The target was the sulfurtransferase complex subunit TusC from Oceanospirillales.

Target sequence: MARSLCILTSKAPYGGLAAKEALDAALIGAAFDLQVSILFDGDGVYQLLGQQNPAALGQKTFSAPLPALELYGIERLLASRDALESRGITREQLCIEVELLSSEALAQHLNDTDIVLGF

Starting minibinder sequence: SELLREFFERALELMRRFGGFNEELERAMLRLFERFVEENGADDDDVEEFAEHFSRIKRIIEMLKRALEERRR

All structures and binding changes described here came from computational prediction, not from experiment.

## Step 1: L4F/I60R

In the starting design, which served as the initial template, Leu4 (helix 1) lay against target Lys60, and Ile60 (helix 3) against target Asp24, Ala25 and Ile28. Much weaker binding was computed for L4F/I60R. The mutant could not be placed reliably on the target, possibly because a long, charged arginine fitted poorly into a largely nonpolar site.

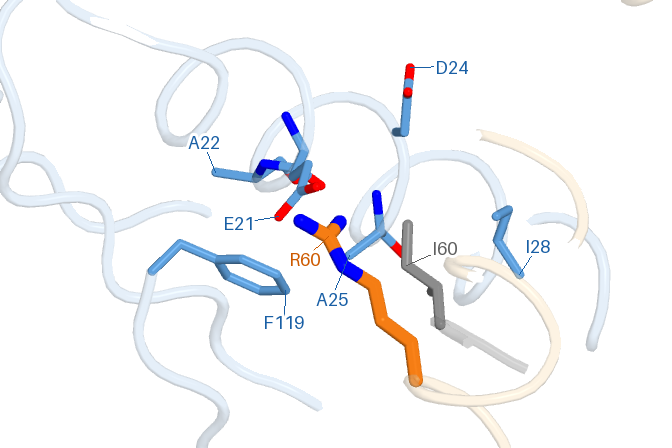
I60R laid onto the template's pose near target Asp24, Ala25 and Ile28, with the old side chain gray, the new one orange and target residues blue. Throughout, dashed lines are the polar contacts of just the one model drawn; the text goes by what most predictions agree on, which may be fewer bonds.

## Step 2: H53D/A67I

In helix 3, His53 grazed target Asp24 and Lys60, and Ala67 rested on target Ile115. With H53D/A67I, predicted affinity fell sharply. No dependable binding mode emerged. Aspartate may have been repelled by target Asp24, or isoleucine may have been too large for the alanine's place.

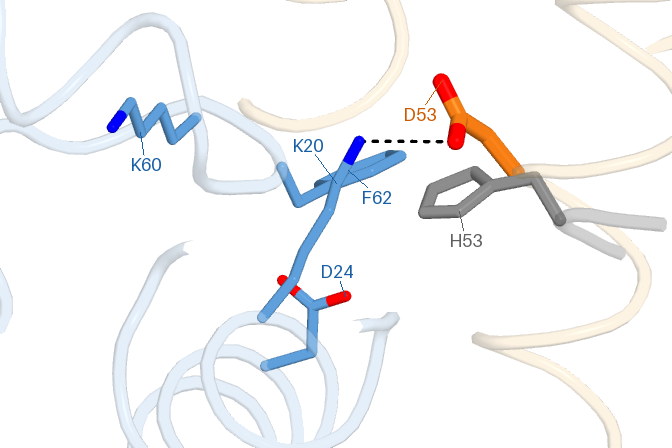
H53D with target Lys20, Asp24, Lys60 and Phe62.

## Step 3: L25Y/H53L

Leu25 (helix 2) packed against target Phe32, while His53 lay at the edge of the interface. Grafting L25Y/H53L onto the template greatly loosened its modelled grip. Tyr25 made no lasting target contact, and Leu53 reached target Phe62. New interactions elsewhere, including a salt bridge from Arg56 to target Asp24, apparently could not compensate for losing the leucine at Phe32 or the histidine.

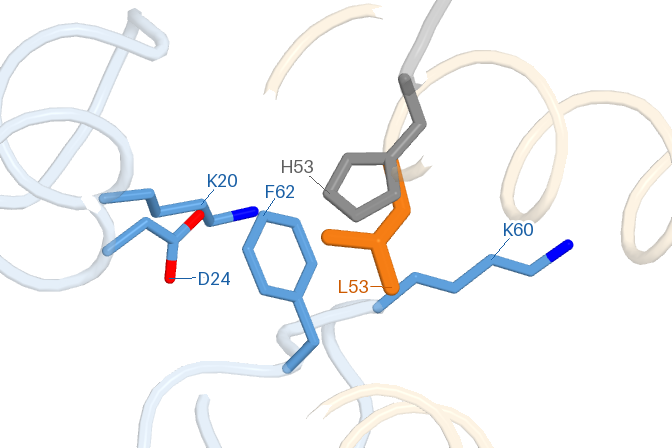
H53L with target Asp24, Lys60 and Phe62.

## Step 4: R5A/R71L

Arg5 (helix 1) touched target Phe62. Arg71 (helix 3) formed a salt bridge with target Asp114 but also lay against the like-charged target Arg3. The R5A/R71L mutant was predicted to bind more avidly and became the template. Ala5 only brushed Phe62, and Leu71 packed against target Asp114 and Ile115. Relief of charge repulsion may have outweighed the lost salt bridge, although the two mutations were not separated.

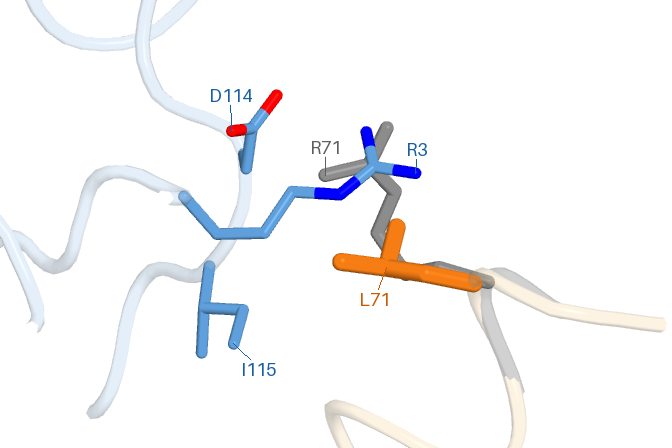
R71L with target Arg3, Asp114 and Ile115.

## Step 5: L4M/R16E

In the new template, Leu4 only skimmed target Lys60, and Arg16 (helix 1) leaned on target Ala31. Weaker binding was computed for L4M/R16E. Met4 reached target Phe62 and Glu16 still touched Ala31, so the contacts did not explain the decline. The charge reversal may have been unfavorable against this acidic target.

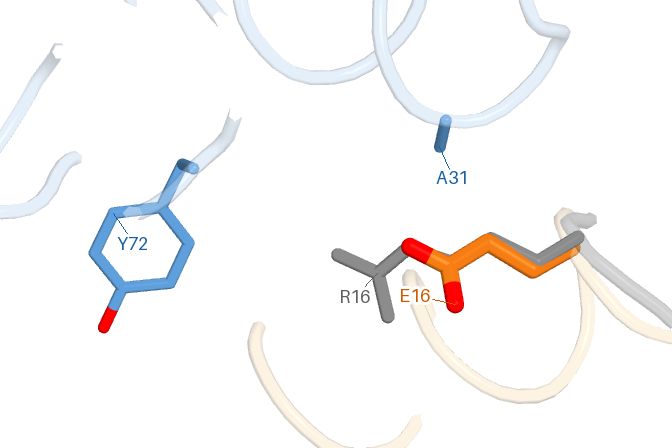
R16E with target Ala31 and Tyr72.

## Step 6: L30R/L71A

Leu30 (helix 2) had no regular target contact, whereas Leu71 met target Asp114 and Ile115. With L30R/L71A, predicted affinity stayed about where it was, and the template was retained. Arg30 remained off the interface, and Ala71 just grazed target Arg3 and Ile115. Leucine's packing thus seemed dispensable, suggesting that any benefit at position 71 had come from removing arginine.

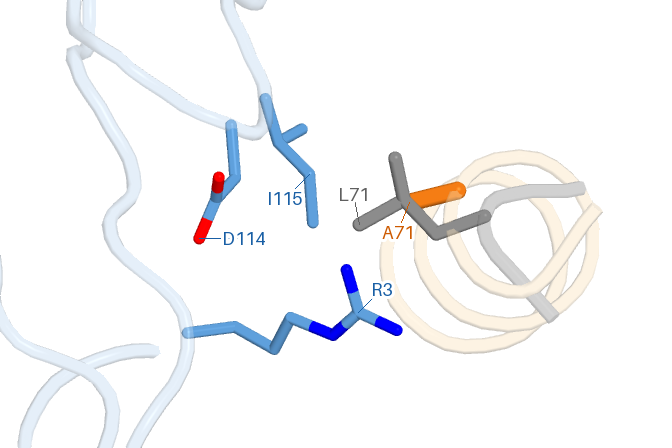
L71A with target Arg3, Asp114 and Ile115.

## Step 7: S1R/R72Q

The N-terminal Ser1 lightly touched target Gln59 and Lys60, and Arg72 (helix 3) lightly touched target Arg3. Adding S1R/R72Q to the template loosened its predicted hold. Arg1 lay against target Phe62, and Gln72 had no persistent contact. These peripheral changes offered no clear explanation.

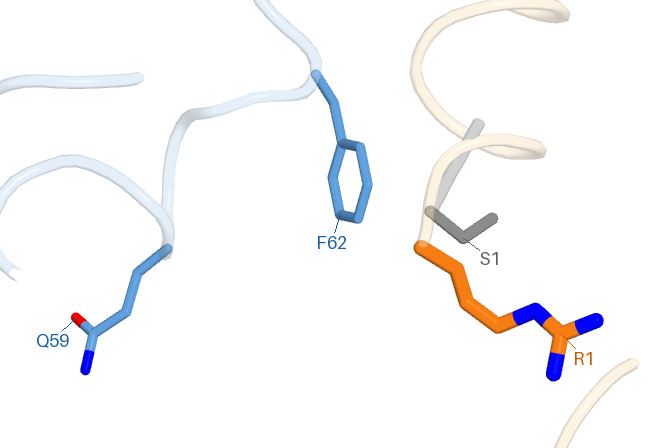
S1R with target Gln59 and Phe62.

## Step 8: E9M/M63Y

Glu9 (helix 1) hydrogen-bonded to target Tyr72, and Met63 (helix 3) covered the target strand residues Leu117 and Phe119. The E9M/M63Y mutant was expected to bind less avidly than the template. Met9 touched Tyr72 without the hydrogen bond, and Tyr63 kept only Leu117. Ile60 also lost target Asp24, and Leu64 lost target Ile28 and Leu117, suggesting that the rigid ring disturbed packing along helix 3.

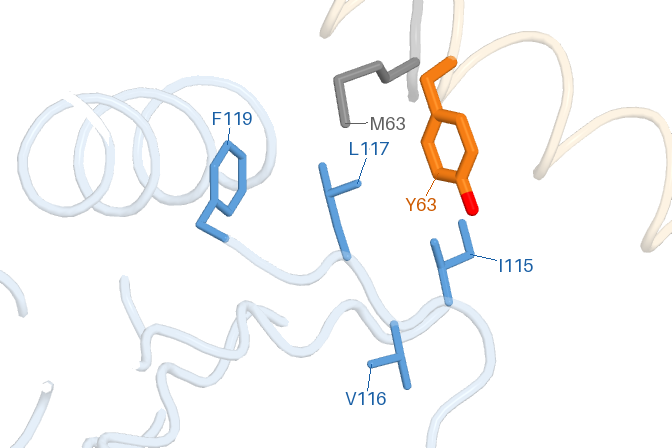
M63Y with target Ile115, Leu117 and Phe119.

## Step 9: S1T/L4F

Ser1 and Leu4 made only glancing contacts around target Gln59 and Lys60. The computed binding of S1T/L4F was weaker. Neither new residue engaged the target, and the binder's loop residue Phe21 lost target Phe32, for no evident reason. Since L4F here still allowed a defined complex, I60R was the likelier cause of the larger loss in step 1.

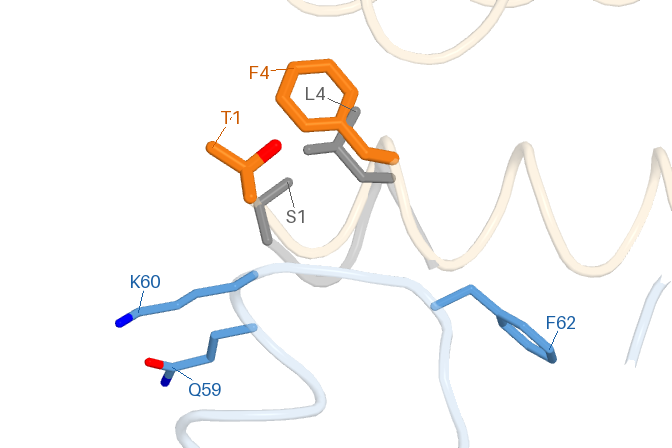
S1T/L4F with target Gln59, Lys60 and Phe62.

## Step 10: R16S/E49D

Arg16 rested on target Ala31, while Glu49 (helix 3) lay outside the interface. With R16S/E49D, modelled affinity dropped. Ser16 scarcely reached Ala31, and Asp49 made no stable contact. Together with step 5, this suggested that arginine's length or positive charge was useful, though neither step isolated it.

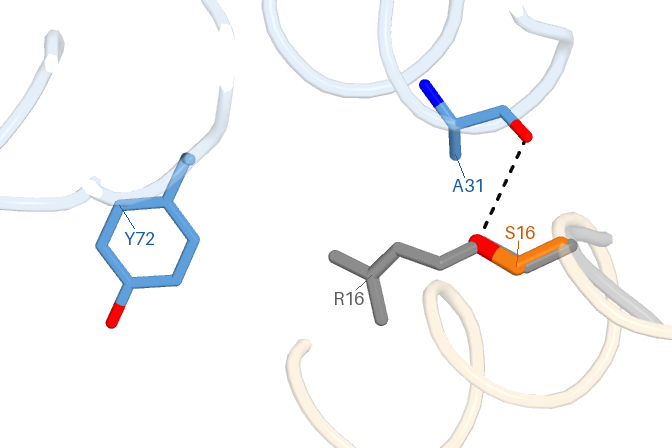
R16S with target Ala31 and Tyr72.

## Step 11: E9L/L25V

Glu9 supplied the hydrogen bond to target Tyr72, and Leu25 packed against target Phe32. Grafting E9L/L25V onto the template weakened its predicted grip. Leu9, like methionine before it, touched Tyr72 but could not hydrogen-bond. The shorter Val25 no longer reached Phe32, Phe21 also lost that ring, and Met15 lost target Ala31. Either mutation could have contributed.

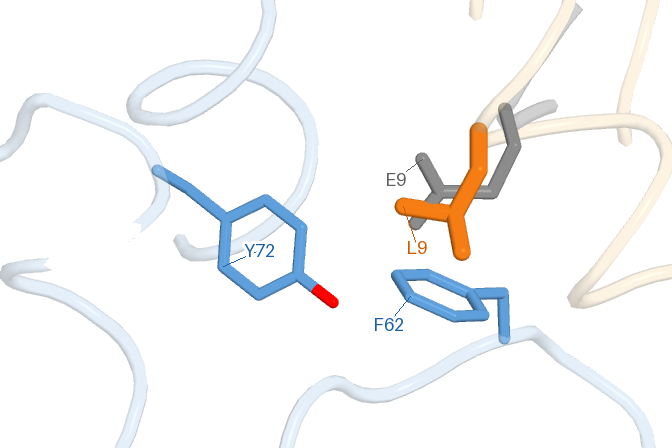
E9L with target Phe62 and Tyr72.

## Step 12: F8Y/L12I

In helix 1, Phe8 contacted target Asp24, Leu27, Ile28 and Phe62, and Leu12 contacted target Leu27, Ile28 and Ala31. The F8Y/L12I mutant was predicted to bind far less avidly. Tyr8 hydrogen-bonded to the side chain and backbone of Asp24 but lost Ile28 and Phe62. Ile12 kept only Leu27, and Leu25 left target Phe32. The added polar bonds apparently could not replace close hydrophobic packing around Ile28.

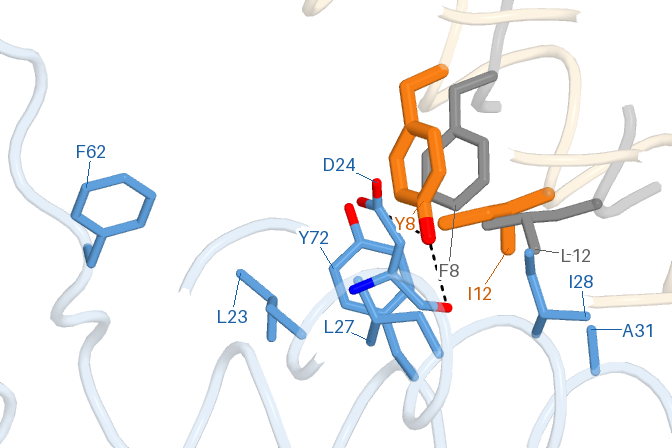
F8Y/L12I with target Asp24, Leu27, Ile28, Ala31 and Phe62.

## Step 13: L12F/I60F

Leu12 and Ile60 flanked target Ile28 from helices 1 and 3, with Ile60 also touching target Asp24 and Ala25. Much weaker binding was computed for L12F/I60F. The model found no convincing arrangement of the complex. Both sites probably required a close fit, leaving too little room for a pair of aromatic rings.

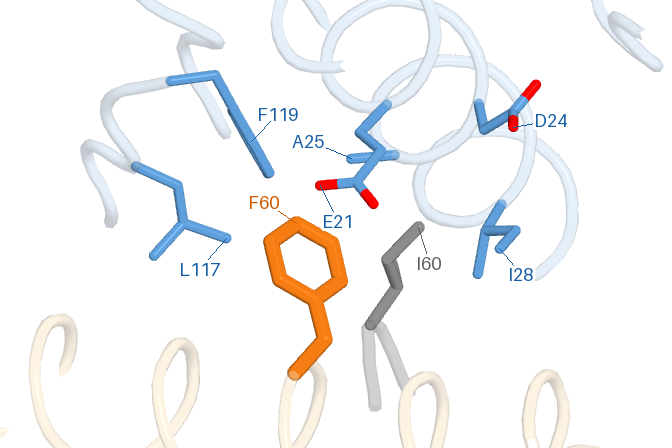
I60F laid onto the template's pose near target Asp24, Ala25 and Ile28.

## Step 14: F8L/M15L

Phe8 spanned target Asp24, Leu27, Ile28 and Phe62, while Met15 (helix 1) lay across target Ile28, Ala31 and Phe32. With F8L/M15L, predicted affinity fell steeply. Leu8 retained only Phe62, Leu15 and Leu12 both lost Ile28, and Leu25 lost Phe32. Arg16 gained a hydrogen bond to the backbone of target Tyr72, but the stripping of cover from Ile28 probably mattered more.

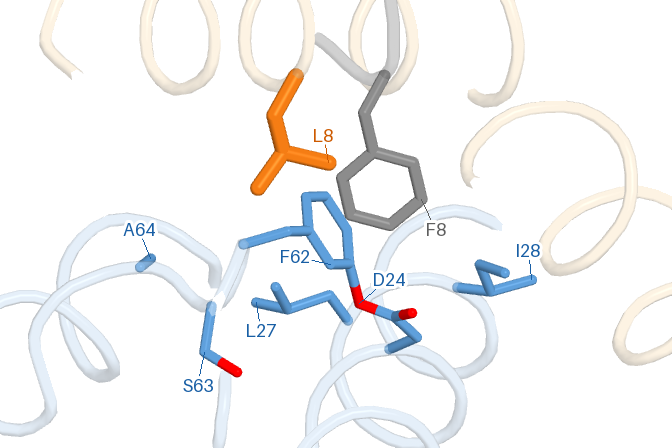
F8L with target Asp24, Leu27, Ile28 and Phe62.

## Step 15: S1A/L4V

Ser1 and Leu4 sat at the rim of the interface, just touching target Lys60. Introducing S1A/L4V loosened the template's modelled hold. Neither smaller residue kept a target contact, and Leu64 lost target Ile28. Every variant at positions 1 and 4 had scored below its template, perhaps reflecting a role in seating helix 1 that their slight contacts did not reveal.

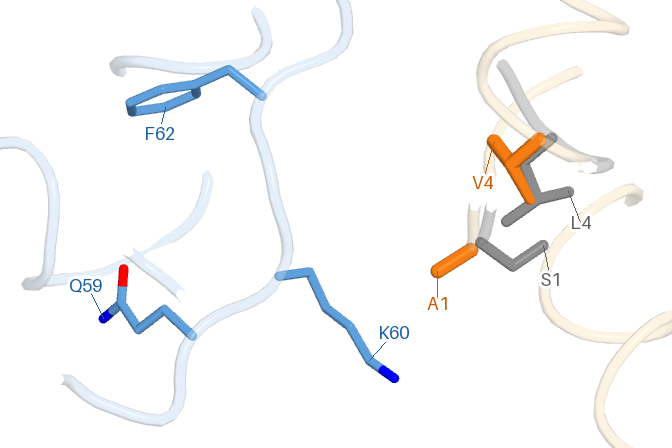
S1A/L4V with target Gln59, Lys60 and Phe62.

## Step 16: A51G/R72A

In helix 3, Ala51 made no consistent target contact, and Arg72 merely brushed target Arg3. The A51G/R72A mutant was expected to bind about as well as the template, which was kept. Neither new residue engaged the target. Arg72 therefore appeared unnecessary, pointing tentatively to S1R as the cause of the decline in step 7.

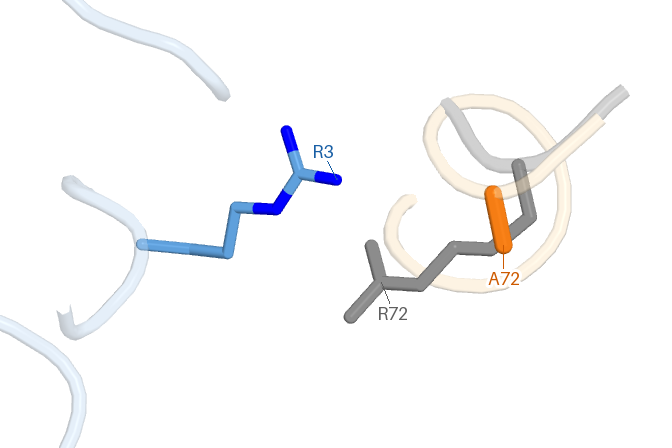
R72A with target Arg3.

## Step 17: M15L/H53S

Met15 touched target Ile28, Ala31 and Phe32, and in this template His53 hydrogen-bonded to the backbone of target Lys60. Weaker binding was computed for M15L/H53S. Leu15 preserved all of methionine's partners, whereas Ser53 lost contact with the target. The missing hydrogen bond was a plausible cause, and the retained packing of Leu15 implicated F8L in the larger loss at step 14.

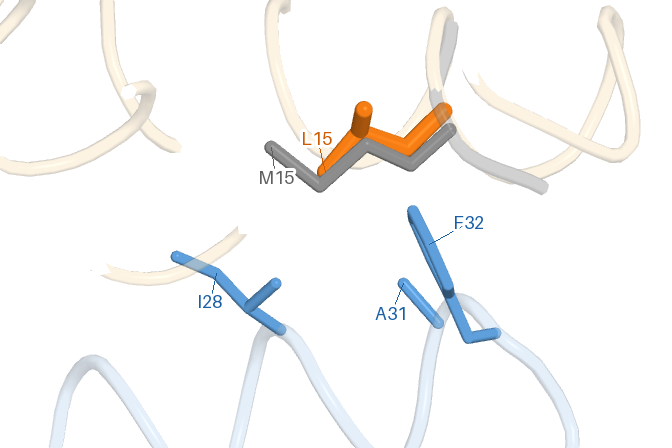
M15L with target Ile28, Ala31 and Phe32.

## Step 18: M29L/L64I

Met29 (helix 2) lay away from the target, while Leu64 (helix 3) packed against target Leu5, Ile28 and Leu117. With M29L/L64I, predicted affinity rose, and this mutant became the template. Leu29 stayed off the interface and Ile64 kept only Ile28, so the contacts did not account for the gain. Isoleucine may have fitted more comfortably, or Leu29 may have improved the binder's own packing.

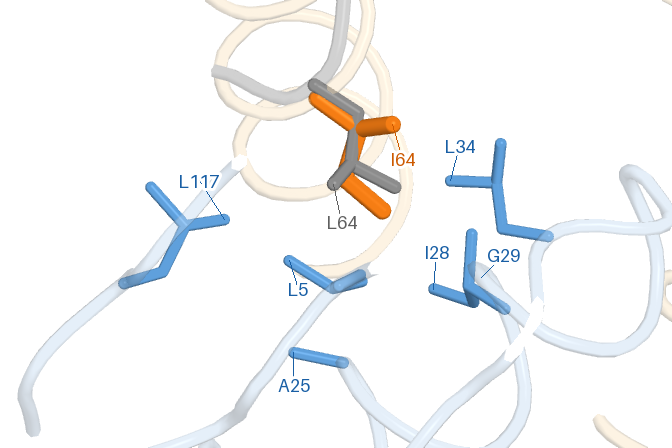
L64I with target Leu5, Ile28 and Leu117.

## Step 19: L25Y/I61S

Leu25 and Ile61 (helix 3) both packed against target Phe32. Grafting L25Y/I61S onto the template greatly loosened its predicted grip. As in step 3, Tyr25 failed to engage the target. Ser61 still touched Phe32 but offered little nonpolar surface. Although Ile64 now reached Phe32 and other contacts appeared along helix 1, the ring had probably lost too much of its hydrophobic surround.

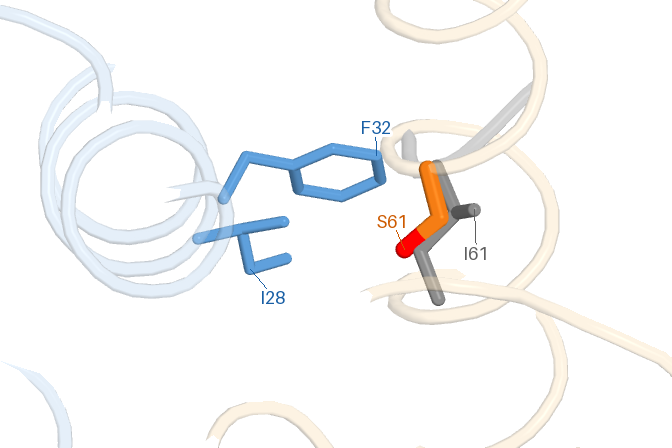
I61S with target Ile28 and Phe32.

## Final design and target preferences

The best design came from step 18 and carried R5A/M29L/L64I/R71L. Its interface was modelled with confidence, and it was predicted to bind more tightly than the starting design.

Final sequence: SELLAEFFERALELMRRFGGFNEELERALLRLFERFVEENGADDDDVEEFAEHFSRIKRIIEMIKRALEELRR

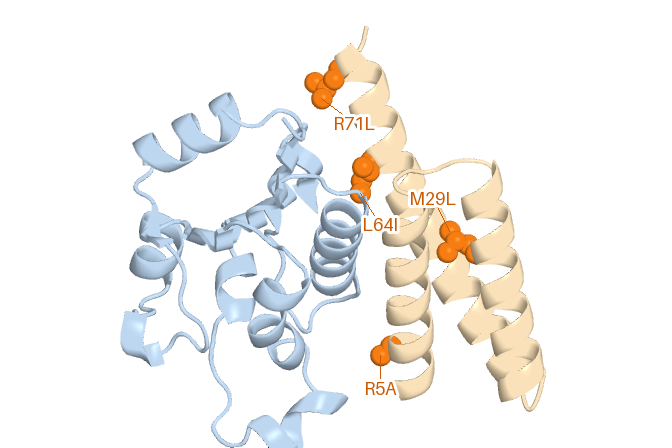
The final complex, with the target pale blue, the binder pale orange and the side chains that differ from the start shown as orange spheres.

The predictions favored a closely fitted hydrophobic surface over the target helix bearing Leu27, Ile28, Ala31 and Phe32. Binder Phe8, Leu12, Met15, Ile60 and Ile64 enclosed Ile28, while Met15, Phe21, Leu25 and Ile61 surrounded Phe32. Along the target strands, flexible Met63 met Phe119, and small Ala67 and nonpolar Leu68 met Ile115. At the edges, the preferred designs kept Glu9 bonded to target Tyr72, Arg59 paired with target Glu21, and both Arg16 and His53. An uncharged residue at position 71, beside target Arg3, appeared preferable to arginine.

Since mutations came in pairs, individual effects remained inferences. The predictions nevertheless argued against added bulk or charge at position 60, reshaping Phe8 or Leu12, replacing Leu25 or Ile61, and altering Ser1 or Leu4. Extra contacts at the rim did not make up for lost packing around target Ile28 and Phe32.